Engineer: A loop phenylalanine of guanylate kinase, our target, lies against the second helix of a 66-residue minibinder.

The target sequence is: MNKVVILSAPSGAGKTTIVHALLQAGLPLGFSISATSRPAREHETNGVDYYFFTVEDFKEKIAHHEFIEWEEVYDGLFYGTLKTELERVWKSGQAIVFDVDVKGGVNLKKHFSETALSIFIQPPSVKELEKRLRNRKTETEESIKKRIDRARYELGFASQFDVVVVNDNLEEAVNKANNLVKDFLAK

The starting binder is: QLSPQEERMLEELDRIAQRQIRELLERTGNERRVREFRRFFHTLRRMIIADGMDEDFYEFLRRLDQ

Computed backbone of the complex, before any changes:
């Protein structure tokens, strides 16, 4: 039916690579076209790259509850997903995929309930996550500590997701996520 | 506001994304698949702007920049 797949993870868990691999697997998953209040860049096309709105139009759509989710990143810079975009993806025969932060994932699962599968991607341990972050020689100790503290906070959300996938071995994590999504879509 | 480092990373993302999209189109001729990859990259761009850099993002870009 009209199905949703939600993926969230703490920083450093490998979510981006797993989402990319899921797109390559040929499952009927589609990403939404985001709406934004920024002007189109020279090579961007409305309705293809983004739906471009003025700030005034965007705020009006917020007031009329036209978005499933939205945020203001900077003053006057908005992003969001239109409710009508969900219908477009579903009419194309695809489940919609949301690649979102942990709070967004919990909120979307509450909204979609049984029509959504929510997956939390987790590192094997905080110690392993710290090791991964330190291998990036471009970060200060302050930055690494901040990221670890954020990751600990985000790990606290794992129990609010339908399934946890531990990413210790990437191929195994991708296979598990792929099977979970495939089984969900077959229902 | 984005830091100069974040702006450079977004430029690198855009460069890699355009190359990946061009190569995918040339290899497959599949415009639908190209559109899905483009949307995936737009999602990453939005996440960097909204939430800052993610360690997964650095590793992902490194893998694609071969």
């Amino acid at each position: 039916m009209n199905k949703v797949v939600i993926l969230s993870a703490p920083s450093g868990a490998g979510k981006t690579t797993i989402v990319h691999a899921l797109l390559q697997a040929g499952l009927p998953l589609g990403f939404s076209i985001s709406a934004t209040s920024r002007p189109a860049r020279e090579h961007e096309t409305n309705g293809v790259d983004y739906y471009f709105f003025t700030v005034e139009d965007f705020k009006e759509k917020i007031a009329h509850h036209e978005f499933i989710e939205w945020e203001e990143v900077y003053d006057g810079l908005f992003y969001g997903t239109l409710k009508t975009e969900l219908e477009r993806v579903w009419k194309s025969g695809q489940a919609i995929v949301f690649d979102v932060d942990v709070k967004g994932g919990v909120n979307l699962k509450k909204h979609f309930s049984e029509t959504a599968l929510s997956i939390f991607i987790q590192p094997p341990s905080v110690k392993e996550l710290e090791k991964r972050l330190r291998n990036r020689k471009t970060e200060t100790e302050e930055s690494i500590k901040k990221r670890i503290d954020r990751a600990r906070y985000e790990l606290g959300f794992a129990s609010q997701f339908d399934v946890v996938v531990v990413n210790d071995n990437l191929e195994e994590a991708v296979n598990k996520a792929n099977n979970l999504v495939k089984d969900f879509l077959a229902k | 506001q984005l830091s100069p480092q974040e702006e450079r990373m977004l430029e690198e993302l855009d460069r890699i994304a355009q190359r990946q999209i061009r190569e995918l189109l040339e290899r497959t001729g599949n415009e639908r698949r190209v559109r899905e990859f483009r949307r995936f990259f737009h999602t990453l761009r939005r996440m960097i702007i909204a939430d800052g850099m993610d360690e997964d993002f650095y590793e992902f870009l490194r893998r694609l920049d071969q």

In the first trial, how do the binder swaps E36N and F37I fare?

Analyst: All structures and binding changes here are computed, not measured. The pair comes out ahead in the prediction and becomes the running best. On helix 2, binder E36 hydrogen-bonds to the backbone of that phenylalanine, target F31, while N36 also bonds to target L29's backbone. Binder position 37 shifts from target H20 and Q24 to L23. An amide plausibly suits exposed backbone because it both donates and accepts hydrogen bonds, but neither swap can take the credit alone.

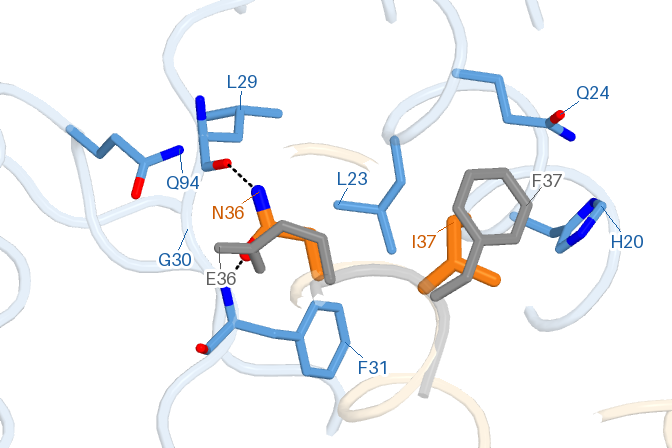
E36N and F37I near target L23, L29 and F31, with old side chains gray, new ones orange and target residues blue. Here and below, any dashes link polar atoms that lie close in one sampled model; some don't hold up in repeat predictions, and the text doesn't count them.

Engineer: What about D54W, in the loop before helix 3?

Analyst: It is a poorer predicted binder and is dropped. Binder D54 hydrogen-bonds to target S11, whereas tryptophan only grazes target R136. The bulky ring seems to give up a polar contact without finding a pocket.

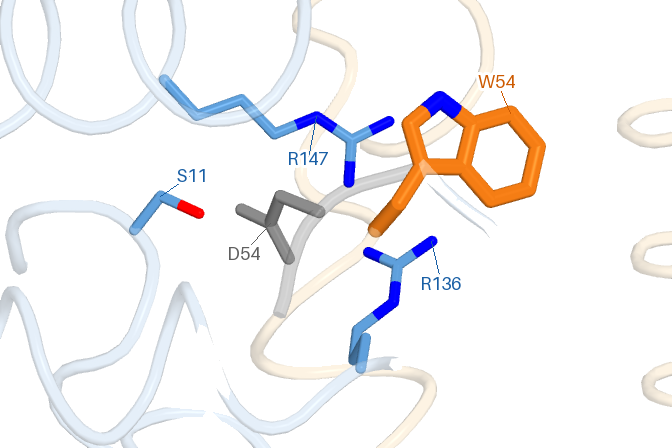
D54W with target S11, R136 and R147.

Engineer: And R39Q, on helix 2?

Analyst: It outperforms the running best in silico and is kept. Both side chains rest against target F31 and I33, but arginine sits near the positive target R88. Glutamine probably relieves that repulsion, and it adds hydrogen bonds to the backbone of target V48 and D49.

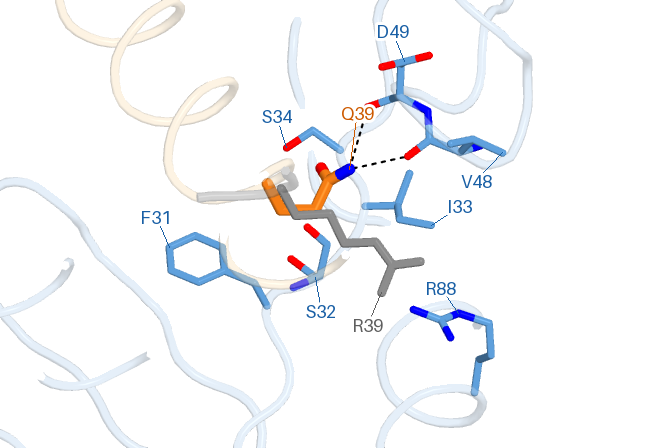
R39Q with target F31, I33, V48, D49 and R88.

Engineer: What does R46Q do, further along that helix?

Analyst: It is predicted to be harmful, so arginine stays. Binder R46 forms salt bridges with target E69 and E71 and leans on target Y79. Glutamine keeps the Y79 contact and hydrogen-bonds to target S34 and Y50, but those neutral bonds apparently cannot replace the charge pairing.

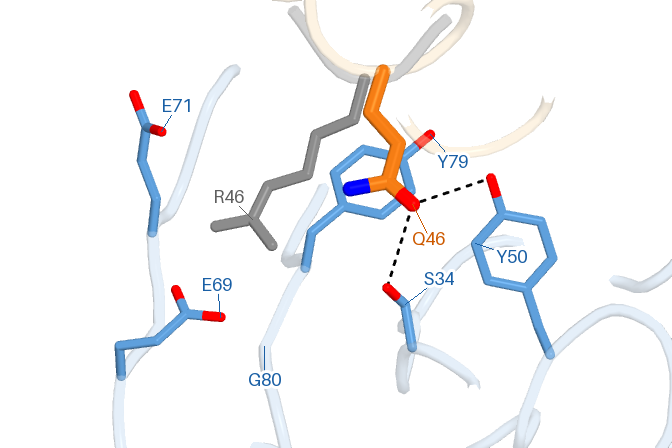
R46Q with target S34, Y50, E69, E71 and Y79.

Engineer: How does M9E, on helix 1, fare?

Analyst: It gives a better predicted binder and carries forward. Neither side chain touches the target steadily, so local contacts do not explain the gain. Elsewhere, binder D51 gains a salt bridge to target R150, while binder E55 loses one to target R147.

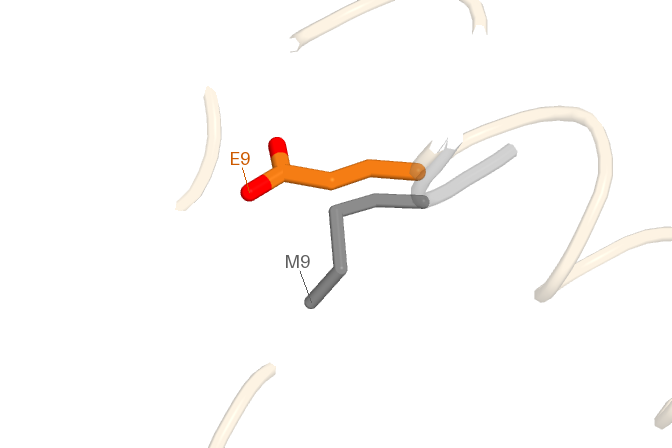
M9E, with no target residue close enough to draw.

Engineer: What happens with N36Q?

Analyst: It comes out behind in the prediction, and N36 remains. Asparagine bonds to the backbone of target L29 and F31, while glutamine holds only L29. The extra methylene probably puts the amide out of register with this loop.

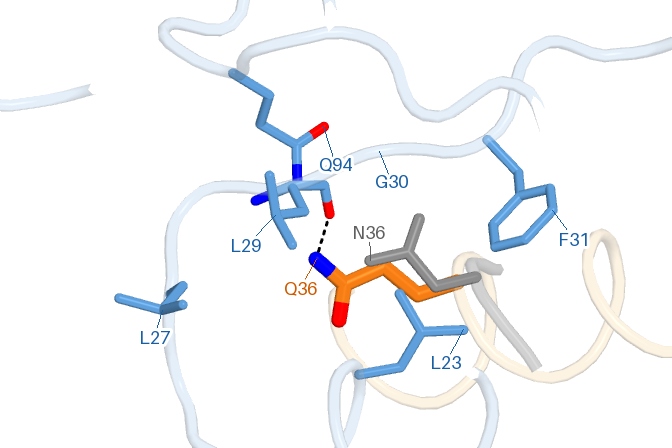
N36Q with target L29, G30 and F31.

Engineer: And E55I with Y58R, both on helix 3?

Analyst: The pair comes out level in the prediction and is not adopted. Binder I55 settles against target R132, L133 and R136, which glutamate only skims. Binder R58 trades tyrosine's contact with target R136 for a salt bridge to target E139, but sits near the positive target R147. Gains and costs may cancel.

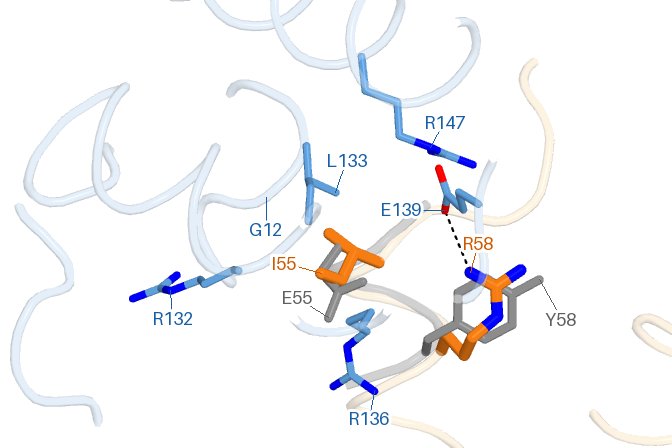
E55I and Y58R with target R132, L133, R136, E139 and R147.

Engineer: What about F57Q, on the same helix?

Analyst: It is predicted to be helpful and joins the running best. Binder F57 lies against target T16, which glutamine hardly reaches, so the local change does not explain the result. Binder E9 gains a salt bridge to target R136, and binder M53 a backbone hydrogen bond to it, suggesting an indirect benefit.

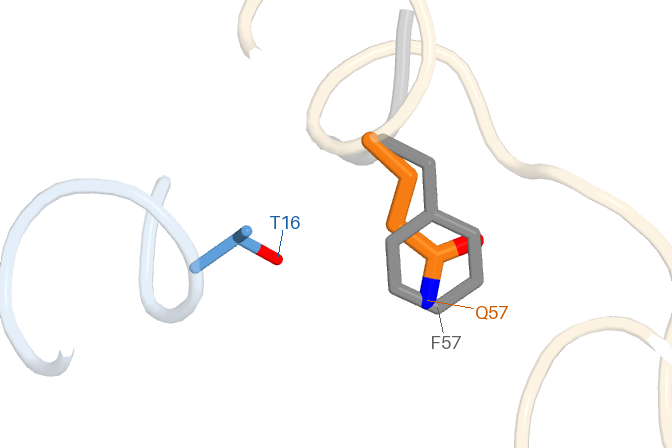
F57Q with target T16.

Engineer: How does I37Y compare?

Analyst: It performs about the same in silico, so isoleucine stays. Binder I37 touches target L23 and Q24, while tyrosine meets target H20 and hydrogen-bonds to it. This target helix seems to accept either arrangement.

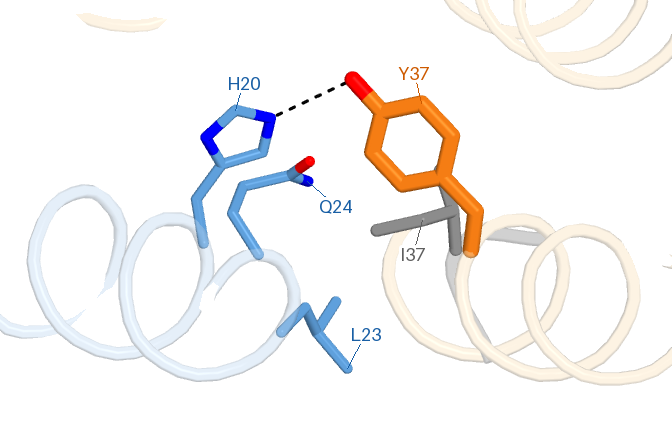
I37Y with target H20, L23 and Q24.

Engineer: What about R46Q together with E55R?

Analyst: That is a far poorer predicted binder and is discarded. Neither new side chain holds a steady contact. The salt bridges to target E69 and E71 vanish, as does binder E9's bridge to target R136. Binder E55 lies near target R132, R136 and R147, so arginine there may add repulsion to the cost of R46Q, though no trial isolates E55R.

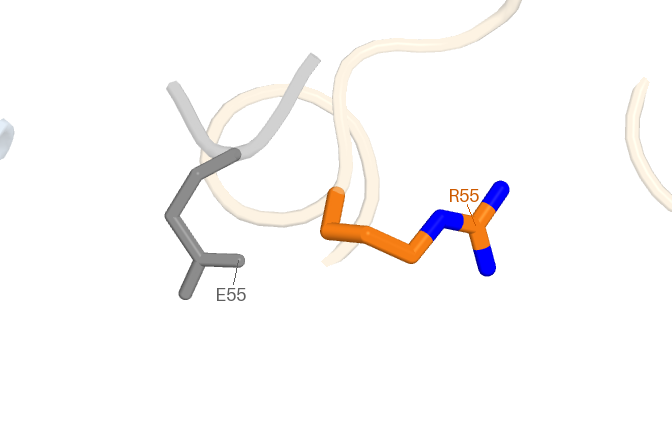
E55R, with the old binder laid onto the new pose and no target residue close enough to draw.

Engineer: And R46Q with D54M?

Analyst: The combination underperforms in silico and is set aside. Binder Q46 hydrogen-bonds to target Y50 but again lacks the salt bridges. Binder M54 touches target S11 and R147 without aspartate's hydrogen bond. R46Q alone could account for the decline, so methionine's share is unclear.

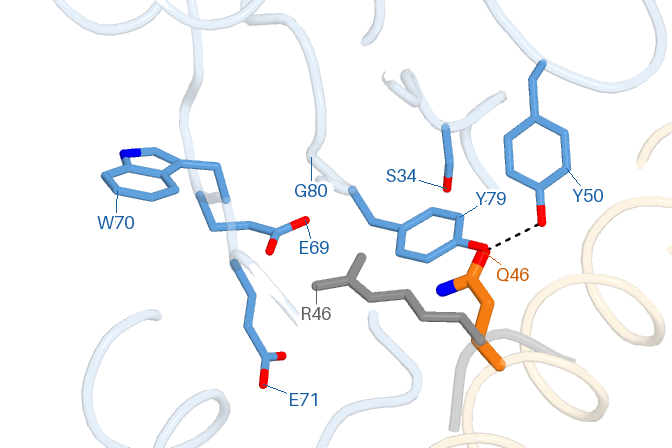
R46Q with target Y50, E69, E71 and Y79.

Engineer: What does Y58R do by itself?

Analyst: It is predicted to be harmless but no help, and is not kept. Binder Y58 now only brushes target R136. Arginine puts a like charge beside that residue, and binder E9 loses its bridge to it, with no evident cost.

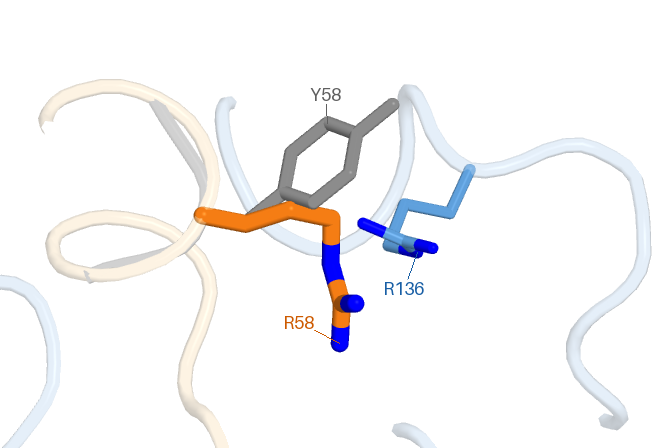
Y58R with target R136.

Engineer: How about D51N, on helix 2?

Analyst: The prediction is essentially unchanged, and D51 stays. Asparagine still lies against target R150 but loses the salt bridge, which suggests that this charge pair contributes little.

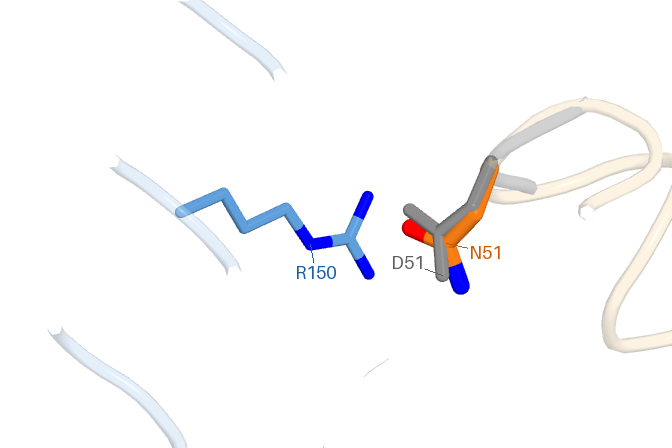
D51N with target R150.

Engineer: And T43I, in the middle of that helix?

Analyst: It roughly ties with the running best in silico, so threonine remains. Both side chains contact target F31 and D99. Their shared branched shape may matter more than threonine's hydroxyl.

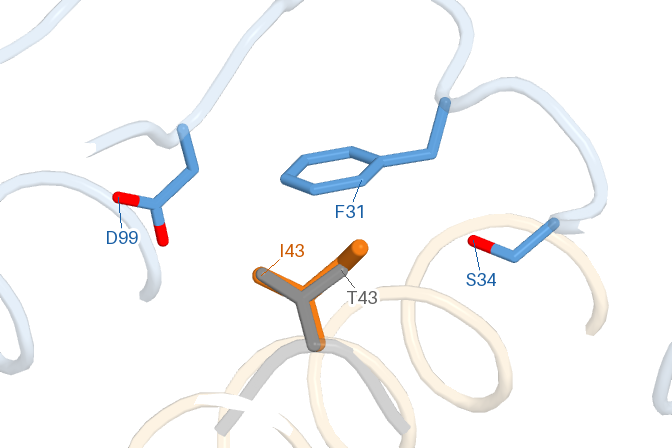
T43I with target F31, S34 and D99.

Engineer: What happens with E55Q?

Analyst: It is neither a better nor a poorer predicted binder, and is left out. Both side chains make only glancing contact around target R132 and R136, so the negative charge appears dispensable.

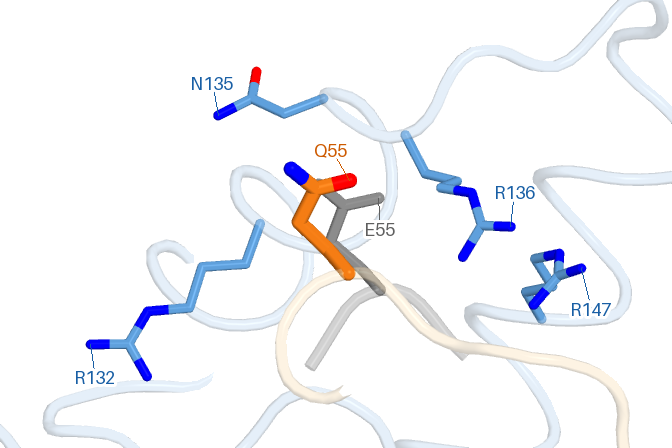
E55Q with target R132, N135, R136 and R147.

Engineer: Which design is best overall?

Analyst: The one carrying M9E, E36N, F37I, R39Q and F57Q. It is a far better predicted binder than the start, and its interface is modelled with confidence.

Its sequence is: QLSPQEERELEELDRIAQRQIRELLERTGNERRVRNIRQFFHTLRRMIIADGMDEDQYEFLRRLDQ

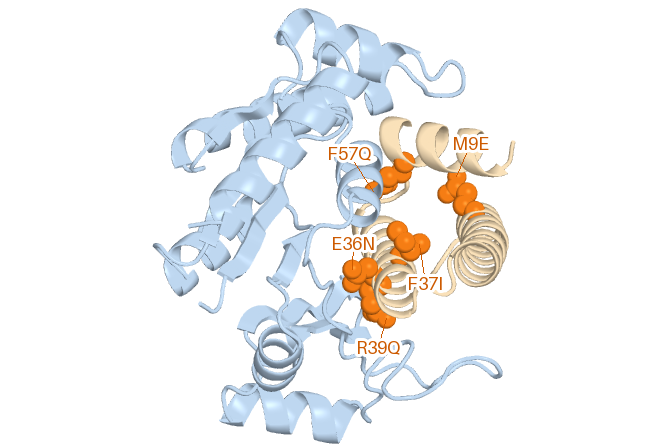
The final complex, with the target pale blue, the binder pale orange and side chains that differ from the start as orange spheres.

Engineer: So what does this target want from a binder?

Analyst: The predictions favor an interface carried by binder helix 2. That means arginine at 46 facing target E69 and E71, a short amide at 36 for the backbone of target L29 and F31, and neutral glutamine at 39, where arginine sits near target R88. Binder F40 covers the hydrophobic patch of target V19, L23 and F31, and binder D56 meets target G12 and G14, though no trial tests either position.

The predictions also favor binder E9 and Q57, for less clear reasons. Binder positions 37, 43, 51 and 58 tolerate some substitution, as does 55 when the replacement is neutral. They argue against lengthening the amide at 36, placing tryptophan at 54, and replacing R46 with glutamine, especially alongside arginine at 55.